Biochemist: What surface does this nanobody cover on its target, a PD(D/E)XK endonuclease domain-containing protein from Halobacteria?

The target is: MKVGLSVSVPFGDSDRYDLLVDDYETLYRVQCKTGSWVNGSIRFNLYSSTVEESGRVDTDYTPDEIDAYAVYSPKTEHVYWVPIGDTGNGEMRLRVEDPHPKAPKSRINWAEEYRLTEQII

The starting nanobody is: QVQLVESGGGLVQAGGSLRLSCAASGINIRFNVMAWYRQDPGKQRALVARIFPSGNPEYDDSVKGRFTISRDNAKNTVHLQMNSLKPEDTAVYYCNAEDRFLKKDYWGQGTQVTVSS

Structural biologist: It covers a hydrophobic patch formed largely by strands, bordered by acidic loops and helices. Every structure and every effect on binding we discuss is computed, not measured. Numbering runs sequentially along each chain rather than following an antibody scheme.

Biochemist: What does F52P do in CDR2?

Structural biologist: F52 rests against target E113. Proline is predicted to impair binding, and no reliable pose emerges. It may both remove that contact and distort the loop.

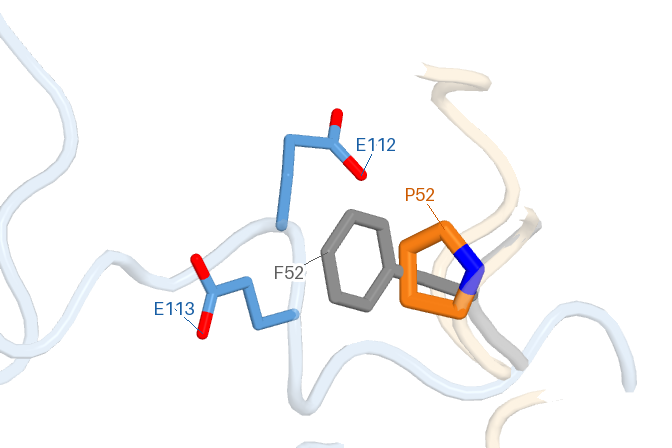
F52P overlaid on the earlier pose, with the old side chain gray, the new one orange, and target E112 and E113 blue. Throughout, dashed lines are the polar contacts of just the one model drawn; the description keeps to bonds found in a majority of the models.

Biochemist: And P53M with S54A, next door?

Structural biologist: P53 only grazes target E113, R115 and T117, while S54 hydrogen-bonds to the backbones of target E112 and R115. The pair is predicted to improve binding greatly and becomes the baseline. M53 nestles against target W81, Y114 and L116, A54 keeps the backbone bond to R115, and binder N56 takes over the bond to E112. Burying methionine probably helps, though neither mutation is tested alone.

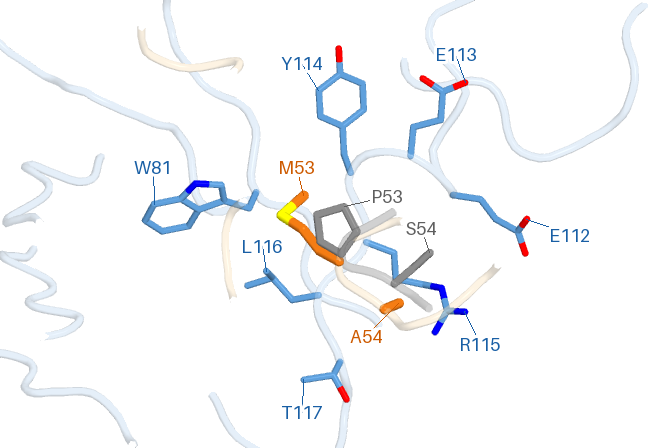
P53M and S54A with target W81, Y114, R115 and L116.

Biochemist: What about F31L with M53D?

Structural biologist: F31, in CDR1, sits among target L5, V21, D23, Y28, W81 and L116, sharing W81 and L116 with binder M53. This variant is predicted to be very damaging and has no dependable pose. A smaller side chain and a buried charge could each disrupt that hydrophobic cluster.

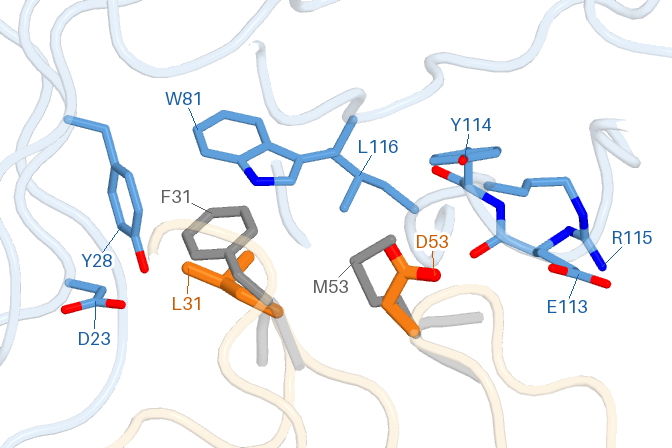
F31L and M53D overlaid on the earlier pose, near target Y28, W81 and L116.

Biochemist: Suppose we pair F52A with M53I?

Structural biologist: F52 contacts target E113, and M53 the patch around target W81. Binding is predicted to weaken sharply, leaving the placement uncertain. Alanine may be too short, or branched isoleucine may fit poorly where flexible methionine lies.

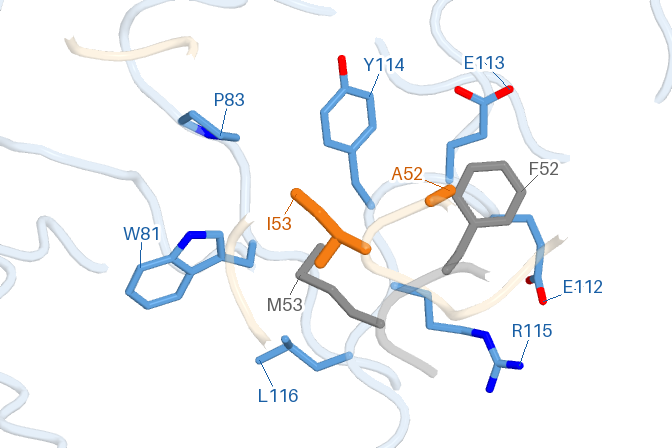
F52A and M53I with target W81, E113 and Y114.

Biochemist: How do N28K and F31K fare in CDR1?

Structural biologist: N28 touches target M1, D23 and E25 and hydrogen-bonds to the D23 backbone; F31 occupies the hydrophobic patch. The lysines are predicted to impair binding severely, with no convincing pose. Nearby acids presumably cannot compensate for losing the asparagine, the ring, or both.

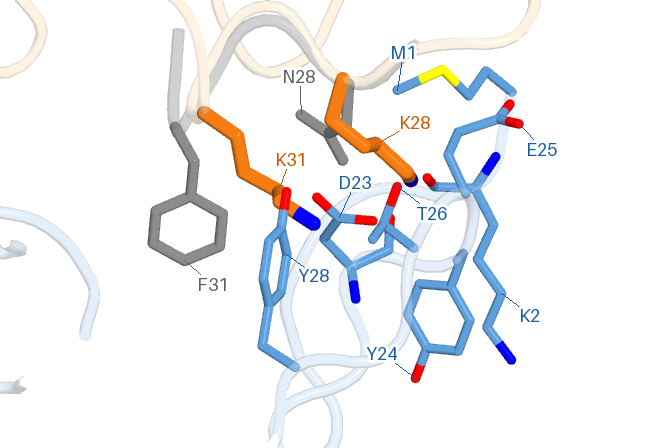
N28K and F31K overlaid on the earlier pose, near target D23, E25 and Y28.

Biochemist: And I27E with R30M?

Structural biologist: In CDR1, I27 brushes target E25 and R30 leans on target L5. The pair is predicted to weaken binding. E27 remains peripheral and M30 adds target I121, but binder F31 loses target V21 and binder M53 loses target L116. Looser central packing, or an acid near E25, may be responsible.

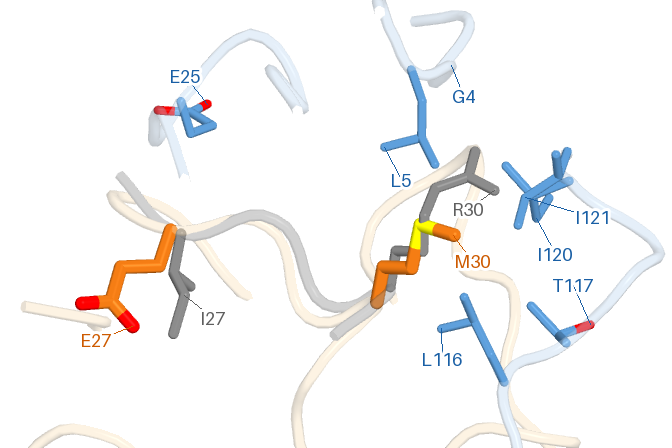
I27E and R30M with target L5, E25 and I121.

Biochemist: What happens with I27S and N28F?

Structural biologist: I27 hardly reaches target E25, whereas N28 bonds to the backbone of target D23. The variant is predicted to be highly damaging, and its pose is unresolved. Phenylalanine's side chain cannot make that hydrogen bond, a plausible cause, though serine may contribute.

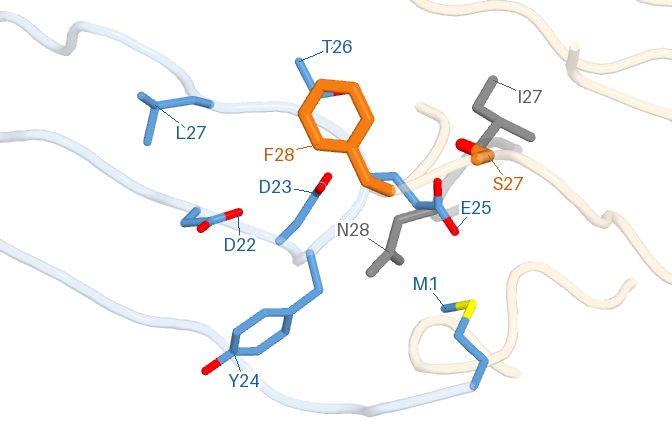
I27S and N28F overlaid on the earlier pose, near target M1, D23 and E25.

Biochemist: What about N56H in CDR2?

Structural biologist: N56 hydrogen-bonds to the backbone of target E112. Histidine is predicted to be tolerated, with no real gain, so the baseline keeps asparagine. H56 lies against E112, perhaps trading the bond for comparable packing.

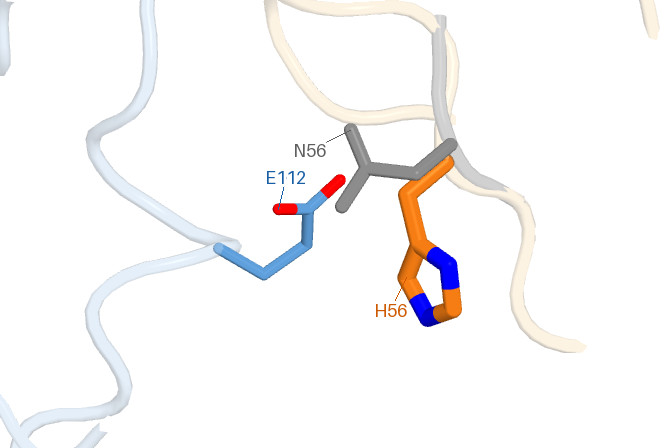
N56H beside target E112.

Biochemist: And I27L with R100P?

Structural biologist: I27 skims target E25. R100, in CDR3, contacts target P83 and D86 and forms a salt bridge with E113. These mutations are predicted to impair binding. The nanobody docks differently, with L27 on target T117 and P100 on target V21 and D23. Losing the charge or constraining CDR3 might drive that shift.

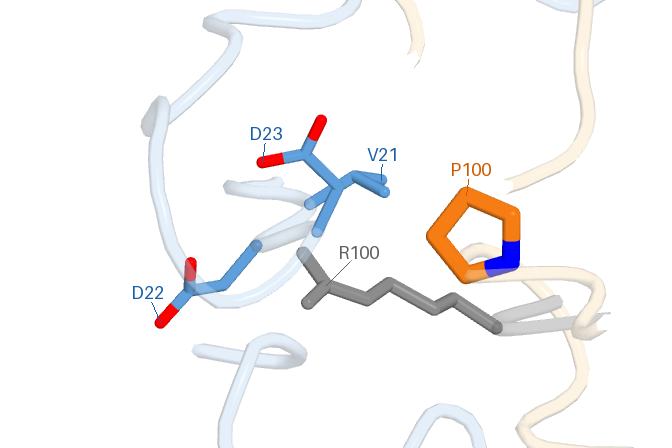
R100P near target V21, D22 and D23, with the old binder overlaid on the new pose.

Biochemist: How about F52K with K103F?

Structural biologist: F52 meets target E113, while K103, in CDR3, bonds to the backbone of target G85 and pairs with D86. Binding is predicted to weaken. K52 and binder R50 gain salt bridges to E113, but F103 merely rests on G85. The lost polar contacts may outweigh the new ones.

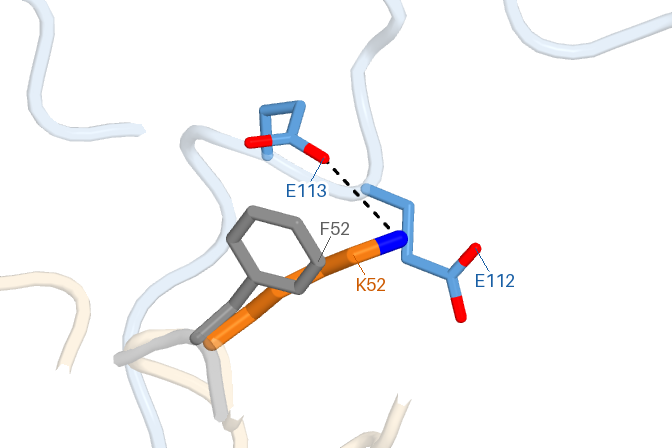
F52K beside target E112 and E113.

Biochemist: What does F31V do alone?

Structural biologist: F31 fills the site lined by target L5, Y28, W81 and L116. Valine is predicted to impair binding greatly, and no trustworthy pose remains. Hydrophobicity alone seems insufficient; the site probably needs the ring's size and reach.

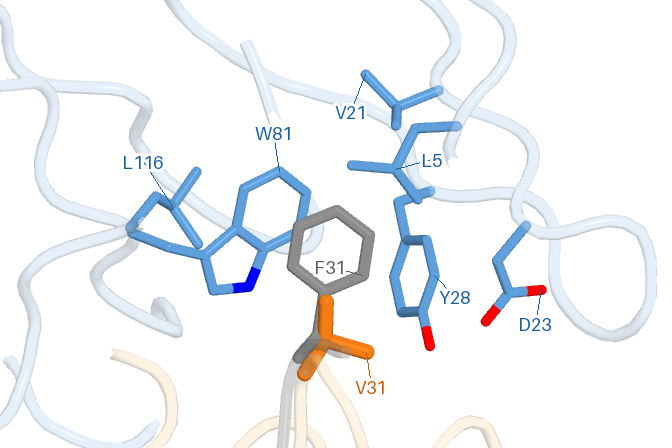
F31V among target L5, V21, Y28, W81 and L116.

Biochemist: And F31D with F101M?

Structural biologist: F31 sits in that same site, and F101, in CDR3, touches target D67 and P83. The combination is predicted to be severely damaging, without a settled pose. Aspartate would put charge among hydrophobic residues and beside target D23, which is probably costly. Methionine's share is unknown.

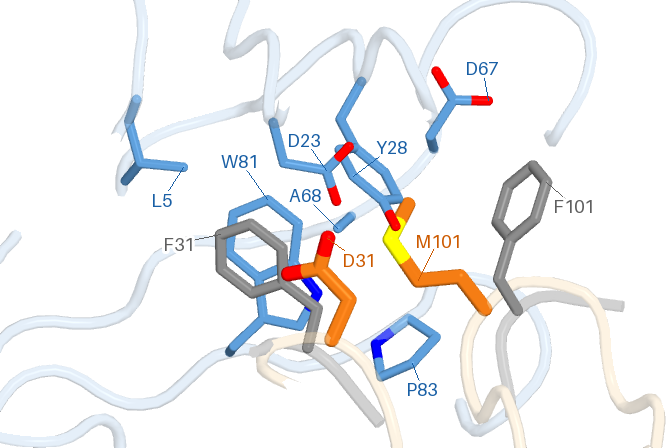
F31D and F101M overlaid on the earlier pose, near target D23, D67, W81 and P83.

Biochemist: What about A54S with R100G?

Structural biologist: A54 makes a backbone bond with target R115, and R100 pairs with target E113. This variant is predicted to weaken binding. S54 adds hydrogen bonds to target E112, but G100 scarcely reaches target P83, G85 and D86. Removing arginine from this acidic edge is a likely cost.

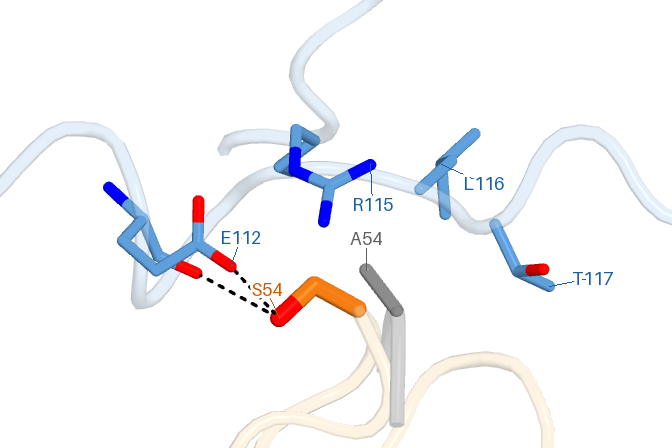
A54S with target E112 and R115.

Biochemist: And N28F with F101D?

Structural biologist: N28 holds the backbone of target D23, and F101 lies against target D67 and P83. Binding is predicted to weaken drastically, with no clear docking arrangement. The ring may crowd the D23 loop, and aspartate may repel D67.

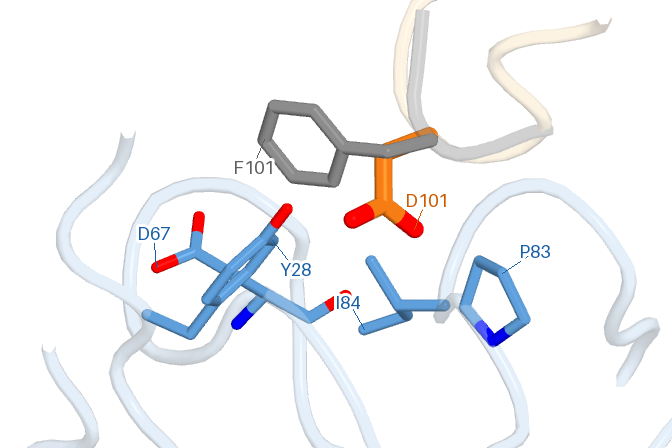
F101D overlaid on the earlier pose, near target Y28, D67 and P83.

Biochemist: What does N28I do by itself?

Structural biologist: N28 tucks against target M1, D23 and E25. Isolaucine is predicted to be very damaging, and the nanobody cannot be placed reliably. Isoleucine is similar in size but lacks the amide, suggesting that the hydrogen bond to D23 matters.

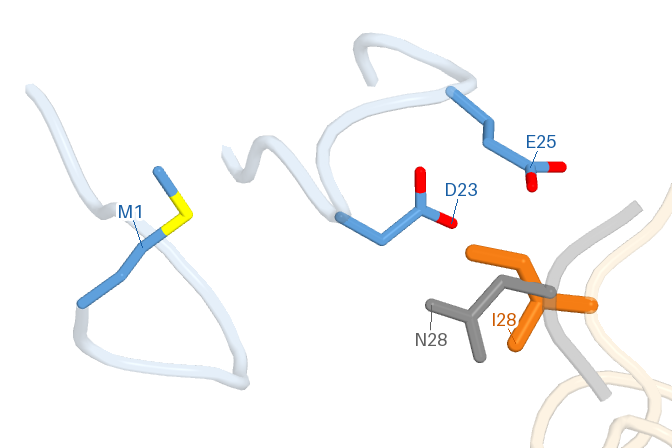
N28I with target M1, D23 and E25.

Biochemist: How about L102R in CDR3?

Structural biologist: L102 has no consistent contact with the target. Arginine is predicted to strengthen binding and joins the baseline. It hydrogen-bonds to target T26, so its longer, polar side chain apparently puts an idle position to use.

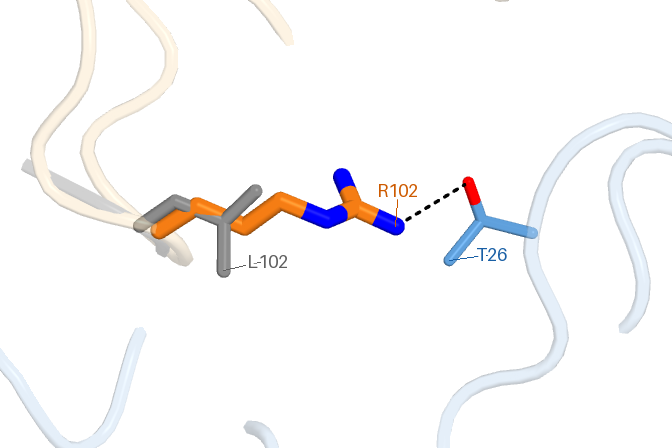
L102R beside target T26.

Biochemist: On that baseline, what about N28I with A54S?

Structural biologist: N28 and A54 bond to the backbones of target D23 and R115, respectively. The pair is predicted to impair binding severely, yielding no credible pose. That resembles N28I alone, so the missing amide may be explanation enough.

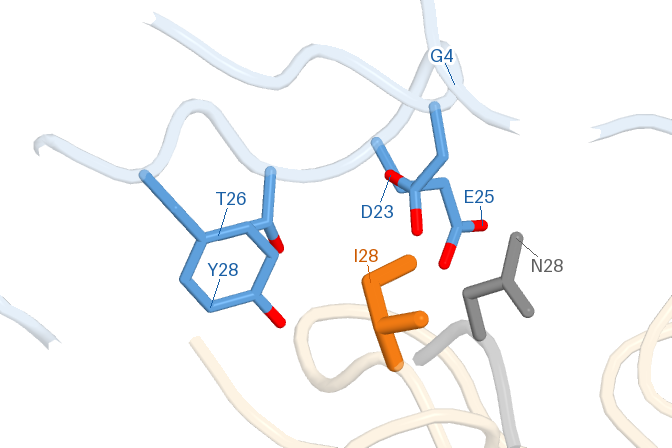
N28I with target D23, E25 and T26.

Biochemist: And R30L with F52R?

Structural biologist: R30 here touches target L5, bonds to the V3 backbone and pairs with E118; F52 rests on target E113. The variant is predicted to be advantageous and becomes the baseline. L30 keeps the L5 contact, while R52 lies along target E112 and E113, joining binder R50 in salt bridges to E113. Better charge matching at that acidic helix may explain it, though the mutations' effects are not separated.

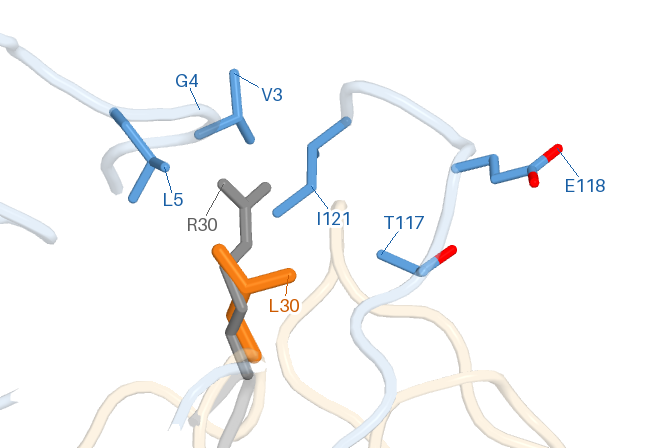
R30L with target V3, L5 and E118.

Biochemist: Which design comes out best overall?

Structural biologist: The one carrying R30L, F52R, P53M, S54A and L102R. Together they are predicted to improve binding greatly over the start, with a confidently modelled interface.

Its sequence is: QVQLVESGGGLVQAGGSLRLSCAASGINILFNVMAWYRQDPGKQRALVARIRMAGNPEYDDSVKGRFTISRDNAKNTVHLQMNSLKPEDTAVYYCNAEDRFRKKDYWGQGTQVTVSS

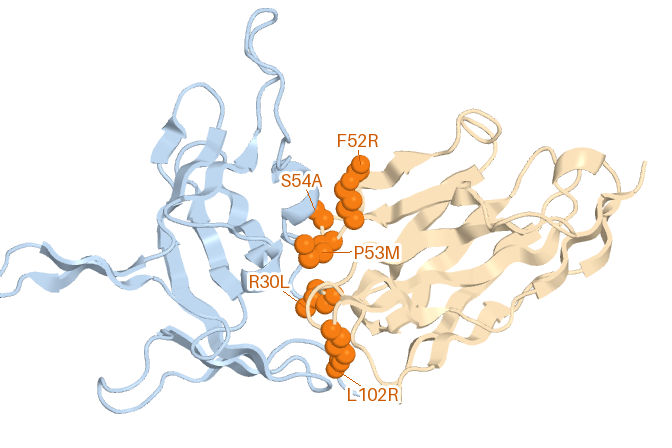
The final complex, with the target pale blue, the binder pale orange, and side chains differing from the start as orange spheres.

Biochemist: So what does this target want from a binder?

Structural biologist: The predictions favor a hydrophobic center, with the binder's aromatic F31 and flexible M53 against target W81 and L116. Around it, they favor hydrogen bonds: from binder N28 to the backbone of target D23, from the backbone of binder A54 to target R115, and from binder R102 to target T26. Positive charge suits the acidic rim, where binder R50, R52 and R100 meet target E113 and R100 also reaches D86. The best design also retains F101 and K103, although these, like positions 53, 54 and 100, change only in paired mutations.

The predictions argue against shrinking or charging binder position 31, making 28 hydrophobic, or putting proline at 52. Less directly, they discourage acids facing the hydrophobic patch and stripping positive charge from CDR3.